# A nanobody against bacterial ferredoxin, substitution by substitution

The starting design was a 126-residue nanobody that sat against a bacterial ferredoxin using all three CDR loops.

Target sequence: MTYVILGSCVLDTACLDACPVDCIRPRPGDPDFQVAEMLYIDPASCVNCNACREACPIDAIQSERSLPGDMHAYPAINAGYFDHVHE

Starting nanobody, numbered sequentially along the chain: QVQLQESGGGLVQAGGSLRLSCAASERSFIIGSMGWFRQGPGKEREFAAAISLFRGITYYADSVKGRFTISRDNDKNTVYLQMNSLKPDDTAVYYCAARLPYYRGRPETESEYDYWGQGTQVTVSS

Modelled complex:
Amino acid sequence: MTYVILGSCVLDTACLDACPVDCIRPRPGDPDFQVAEMLYIDPASCVNCNACREACPIDAIQSERSLPGDMHAYPAINAGYFDHVHE
Amino acid sequence: QVQLQESGGGLVQAGGSLRLSCAASERSFIIGSMGWFRQGPGKEREFAAAISLFRGITYYADSVKGRFTISRDNDKNTVYLQMNSLKPDDTAVYYCAARLPYYRGRPETESEYDYWGQGTQVTVSS
């Protein structure tokens, strides 16, 4: 179980600076940042420290355990960013 | 699983307007972007317009800028294409397309879309 970013994310990027293992992408310098719909947490790297959730100014980040019922698609969406590659 | 249904096509005189709609049939899917591609007679399918559903950022082909407006209704997974000042060269089958949020490529690129509608015919007469 990890933390997940939800579709309410506004790409504030506070969570990028807060994550001690740097598992959140894209960063502002990445090529796809301009077209990104949200930021994404890599579940393979996340250490469940809650730092990103505390840093997010709009509460767009939740523990997977705490997800509202209609948000259960987001763990797969976060993971898919790191597993899915399009040109 | 996701089915896209276009509507609003038809026959219109040059200078006229049409409004296309595209609705997703499955509300449990999270769609990141939707777009419109068009294929004229004897031509390859080309990008017309797209919109990011989370952020509302719009993208237009140069050939339609200023004449077409894409908009969204996120509550219903529906996008609209308002087509004004139509020209005979706009005659095409217009296809709606959708992609998931985590795709990294430009929304103008056809290969970025996994879900496609059947197309709706727009015919602009002189």

The binder's S33 in CDR1 and S52 and F54 in CDR2 hydrogen-bonded to target E37, with R55 packed alongside. Binder I30 and Y102 lay against the target helix carrying Y74, I77 and Y81, while the rest of CDR3 reached target D32, V35, Y40 and the C-terminal tail.

None of these binders was made or assayed, so every structure and binding effect is a prediction. Each mutant was built on and compared with the best design so far, called the reference.

## The loops around target E37

The first mutant, P101V in CDR3, ranked far lower than the reference. The proline had packed against target E37 and I77 while its backbone hydrogen-bonded to target Y40. With valine, the binder could not be placed reliably. Proline restricts the backbone, so it may have held the loop in a shape that suited these contacts.

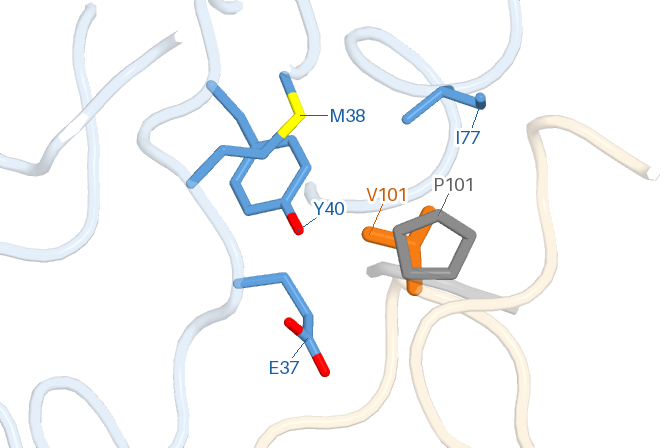
P101V laid onto the earlier pose near target E37, M38, Y40 and I77, with the old side chain gray, the new one orange and target residues blue. Each close-up shows one of several predicted models, with close polar atoms joined by dashes; only those that persist from model to model count as bonds in the text.

R55V in CDR2 was predicted to destabilize the complex severely. The arginine had rested on target L11 and E37 and hydrogen-bonded to the backbone of target A36. Valine is much shorter and has no side-chain donor, which may explain why no convincing binding mode emerged.

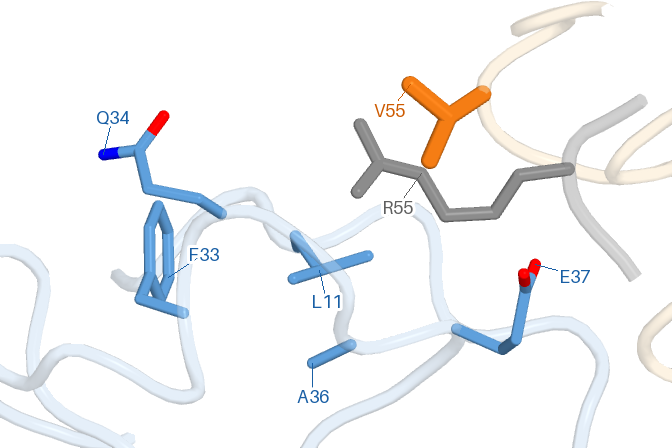
R55V with target L11, F33, Q34, A36 and E37.

Combining I30P, S52Q and Y59R was expected to hurt badly. Binder I30 had covered target Y74 and I77, S52 had bonded to target E37, and Y59 had only grazed target Q34 and V35. The mutant's position was uncertain. Proline could have distorted CDR1, or glutamine crowded a site fitted to serine, but the effects could not be separated.

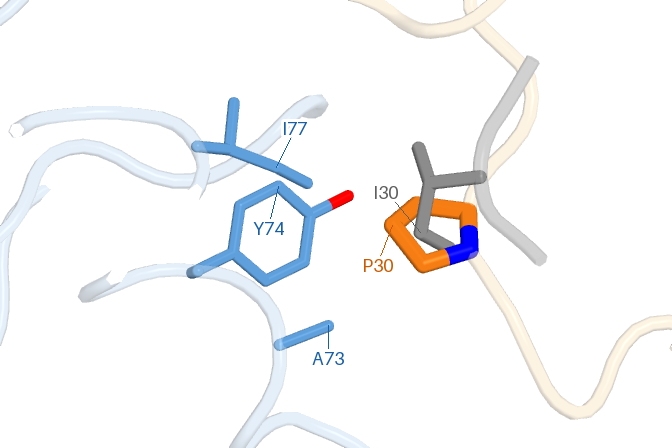
I30P with target A73, Y74 and I77.

With S52T, F54V and R104A, the design ranked lower. Besides the serine's bond to target E37, this put at risk the packing of F54 on target G7, E37, M38 and Y74, and the hold of R104 on target D32 and Y81. No dependable pose resulted. Shrinking two large interface side chains was a plausible cause, though neither was isolated.

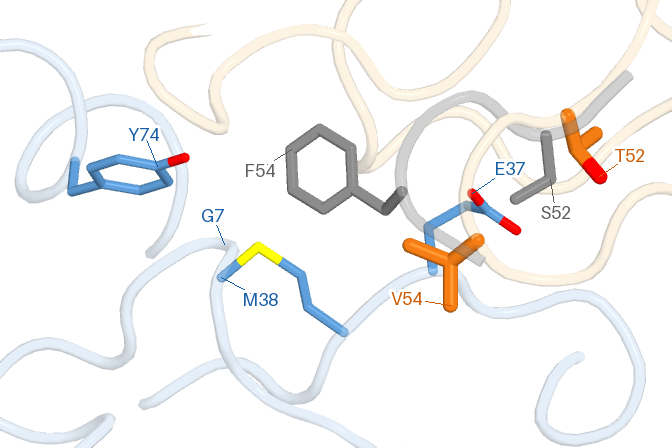
F54V and S52T with target G7, E37, M38 and Y74.

The CDR3 pair Y102S and Y103K ranked far below the reference. Y102 had spread across target Y40, I77, G80, Y81 and H84, and Y103 had leaned on target H84 and H86. The model no longer settled on an arrangement. Serine and lysine probably could not replace the broad packing surface of the rings.

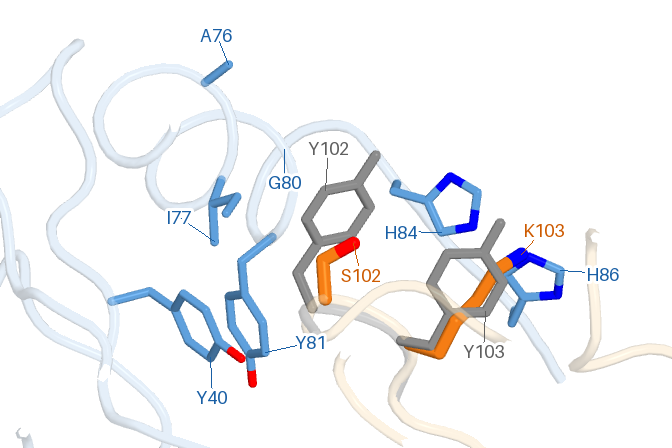
Y102S and Y103K laid onto the earlier pose near target Y40, I77, Y81, H84 and H86.

## CDR2 and the target backbone

S52T, L53R and F54K together were predicted to stabilize the complex, and this mutant became the reference. L53 had hardly reached target E37, whereas R53 bonded to it through the binder's backbone. K54 kept the phenylalanine's packing and backbone bond with E37 and added hydrogen bonds to the backbone of target G7 and C9.

There were losses too: binder S33 and T52 no longer bonded to target E37, and R55 let go of target L11 and A36. Positive side chains plausibly suited this acidic target and its exposed backbone carbonyls, but the gain belonged to the set. S52T had now appeared in mutants on both sides of the reference, so its own effect remained unclear.

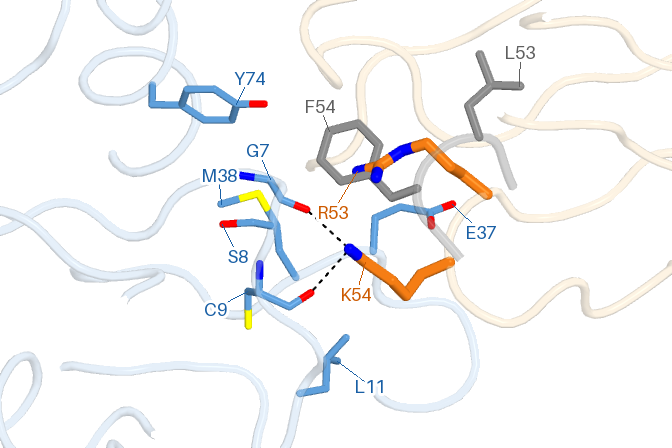
F54K and L53R with target G7, C9, L11, E37, M38 and Y74.

The next mutant, carrying T52I and R53I, ranked lower. I52 packed on target E37 where threonine had only brushed it, but I53 lost the backbone bond to that residue. Elsewhere, binder I30 gained packing on target Y74, and K54 and R55 gained bonds to the target backbone. The contacts therefore did not fully explain the drop, although trading polar and positive groups for hydrocarbon beside a glutamate may have been costly.

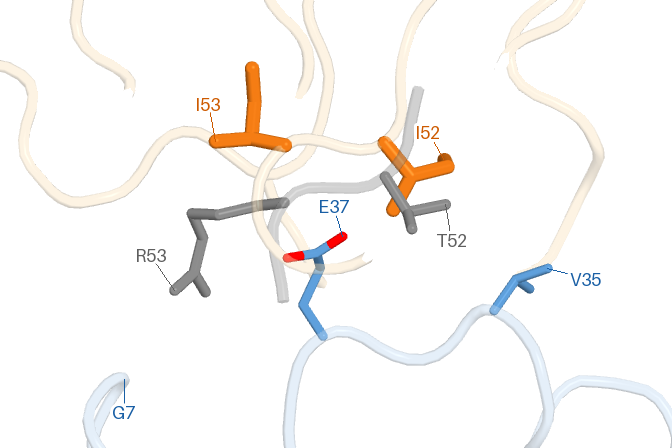
T52I and R53I with target G7, V35 and E37.

## CDR1 and CDR3

S28T with G105Y was expected to hurt a great deal. Both sites had been peripheral, with S28 in CDR1 skimming target D70 and Y74, and G105 in CDR3 skimming target V35. Even so, the mutant could not be positioned with confidence. Lost contacts offered little explanation; perhaps CDR3 needed the flexibility of glycine or had no room for a ring.

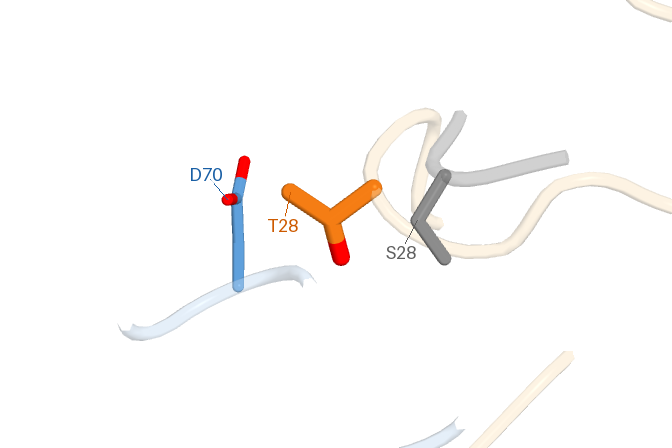
S28T laid onto the earlier pose beside target D70.

On its own, P101I ranked much lower. In this reference the proline still packed on target E37 and made its backbone bond to target Y40, and isoleucine left the binding mode unresolved. Valine had done the same, suggesting that hydrophobic bulk could not stand in for the geometry of proline.

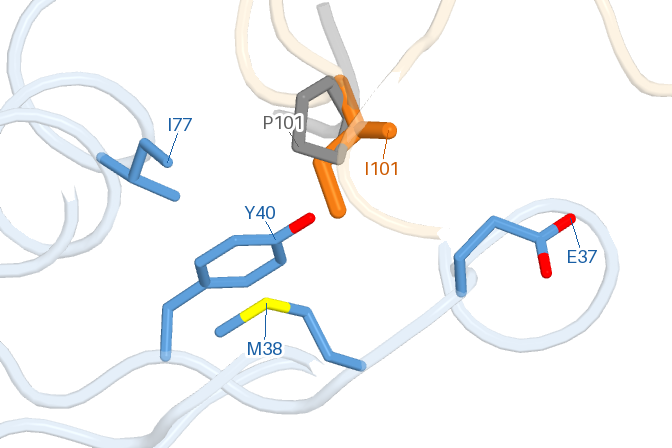
P101I with target E37, M38, Y40 and I77.

A large destabilization was predicted for I30E, S33T and Y103Q. I30 had packed on target I77, while binder S33 and Y103 had only light contact with target E37 and H84, respectively. No trustworthy pose was found. A carboxylate against a hydrophobic patch on an already acidic protein was a reasonable suspect, though the other substitutions may have contributed.

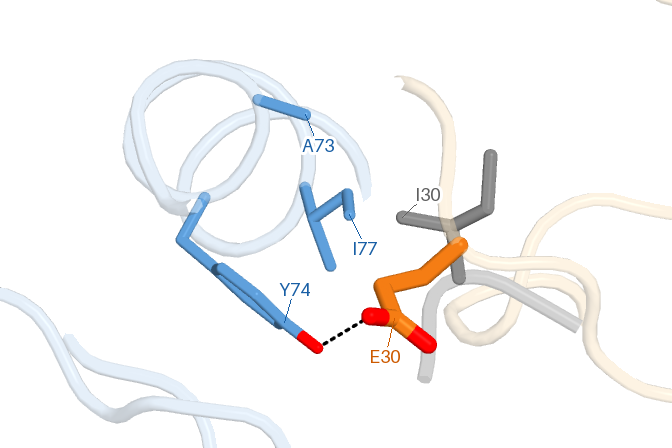
I30E with target A73, Y74 and I77.

## The side chains facing target C9 and Y81

K54R with E112D was expected to help, and both substitutions were carried into the reference. R54 in CDR2 kept the lysine's contacts, including the bonds to the backbone of target G7 and C9. It also bonded to the backbone of target E37 and packed on target L11.

Arginine's flat guanidinium group can donate hydrogen bonds in several directions, which fitted this cluster of carbonyls. Position 112 in CDR3 had no persistent contact before or after. That pointed to R54 as the likelier contributor, but K54R was never run alone.

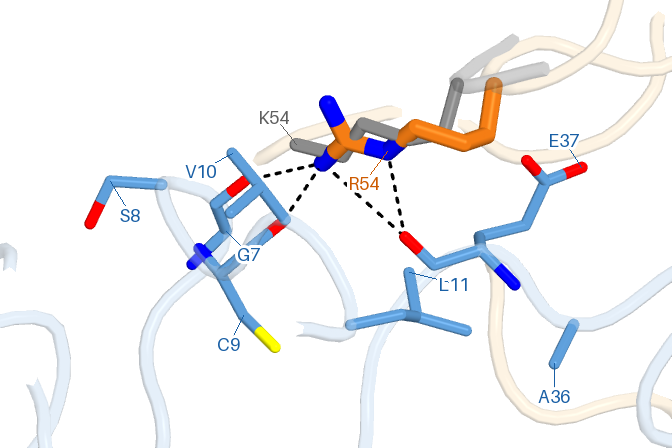
K54R with target G7, C9, V10, L11, A36 and E37.

R104N in CDR3 was predicted to destabilize the complex strongly. The arginine had packed on target D32 and Y81 and hydrogen-bonded to the backbone of Y81. With asparagine, the binder had no well-defined position. Asparagine can also donate hydrogen bonds, so the missing properties were probably reach and positive charge.

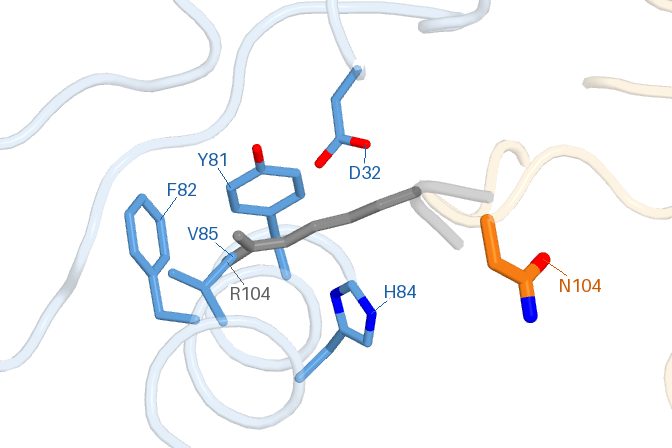
R104N with target D32, Y81, F82, H84 and V85.

The mutant with S28A and R104G ranked far lower. A28 lost the serine's packing on target D70, and G104 kept none of the arginine's contacts. The binder shifted: its S33 bonded to target E37 and P101 gained target M38 and Y74, but F29 left target Y74, and Y102 left target Y40 and G80. Alongside R104N, this suggested that the arginine helped fix the binder's orientation.

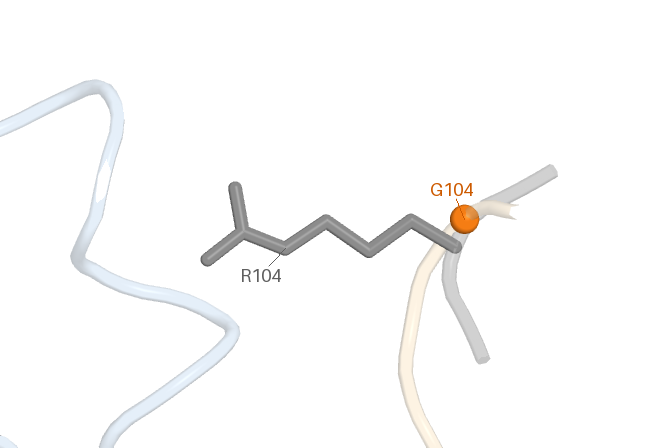
R104G, with the old binder laid onto the new pose and no target residue close enough to draw.

## Along the helix carrying target Y74

Shortening two CDR1 side chains with F29L and I30V was expected to hurt. F29 had covered target A73, Y74 and I77, whereas leucine reached only I77. V30 retained the backbone bond to target Y74 and the packing on target G7, exchanging contact with target M38 for Y74. Thinner coverage of the helix was a likely cause, though the substitutions were not separated.

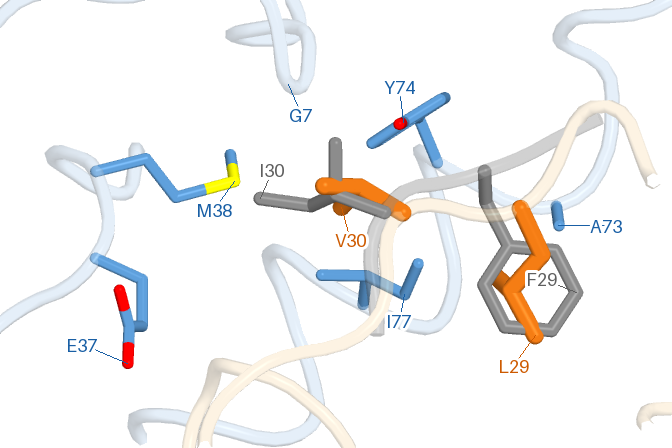
I30V and F29L with target G7, M38, A73, Y74 and I77.

I31L, also in CDR1, ranked higher and became the reference. Neither isoleucine nor leucine touched the target consistently, so direct contact did not explain it. However, binder F29 gained packing on target M71, I30 on target Y74, and Y102 on target H86. Moving the side-chain branch away from the backbone may have let the loops settle more favorably.

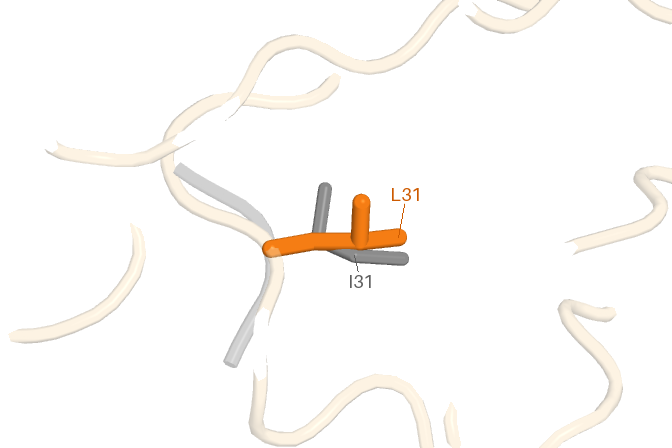
I31L, with no target residue close enough to draw.

G32Q, P101A and Y102E in combination were predicted to destabilize the complex greatly. Binder G32 had just grazed target E37, P101 had contacted target E37, Y40 and I77, and Y102 had spanned target Y40, I77, G80, Y81 and H86. The mutant's placement was unreliable. That agreed with earlier replacements of the proline and tyrosine, without showing which substitution mattered most.

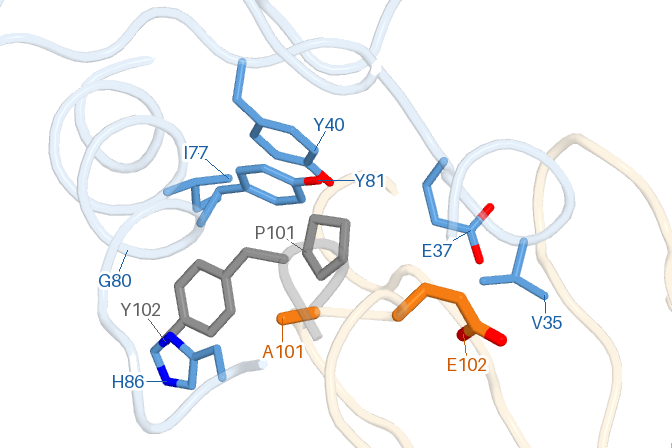
Y102E and P101A laid onto the earlier pose near target E37, Y40, I77, Y81 and H86.

## The whole interface

The best design was the reference reached with I31L. It differed from the start by I31L, S52T, L53R, F54R and E112D, ranked far higher, and had a confidently predicted interface.

Final sequence: QVQLQESGGGLVQAGGSLRLSCAASERSFILGSMGWFRQGPGKEREFAAAITRRRGITYYADSVKGRFTISRDNDKNTVYLQMNSLKPDDTAVYYCAARLPYYRGRPETESDYDYWGQGTQVTVSS

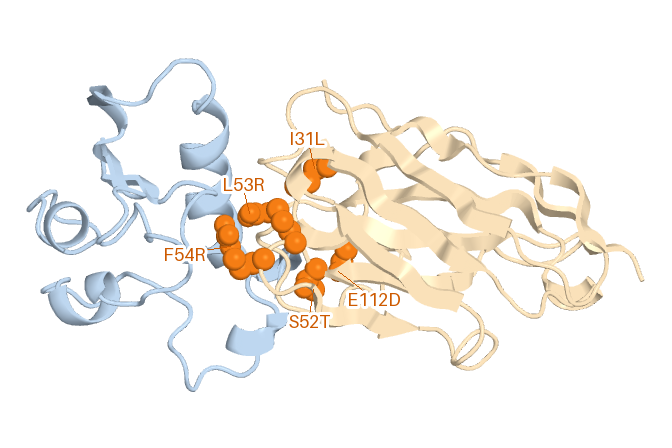
The final complex, with the target pale blue, the binder pale orange and the side chains that differ from the start as orange spheres.

The predictions favored long, positive hydrogen-bond donors in CDR2. In the final model, binder R53 bonded to the backbone of target G7, R54 to that of G7 and C9, and R55 to that of target F33. Target E37 was the hub, accepting backbone bonds from binder S33, R53 and R54.

Along the target helix, they favored aromatic and hydrophobic side chains: binder F29 and I30 against Y74, supported indirectly by L31, and binder Y102 across target Y40, I77, G80 and Y81. CDR3 did best with proline at 101 and arginine at 104, which finally reached target D32, Y81 and H86 and formed a salt bridge with target E87.

The clearest things to avoid, on these predictions, were branched replacements for P101 and short side chains at 104 or, in the starting design, at 55. Evidence from combined substitutions also argued against acidic or smaller residues facing the helix, isoleucines at 52 and 53, and bulk in place of the binder's loop glycines.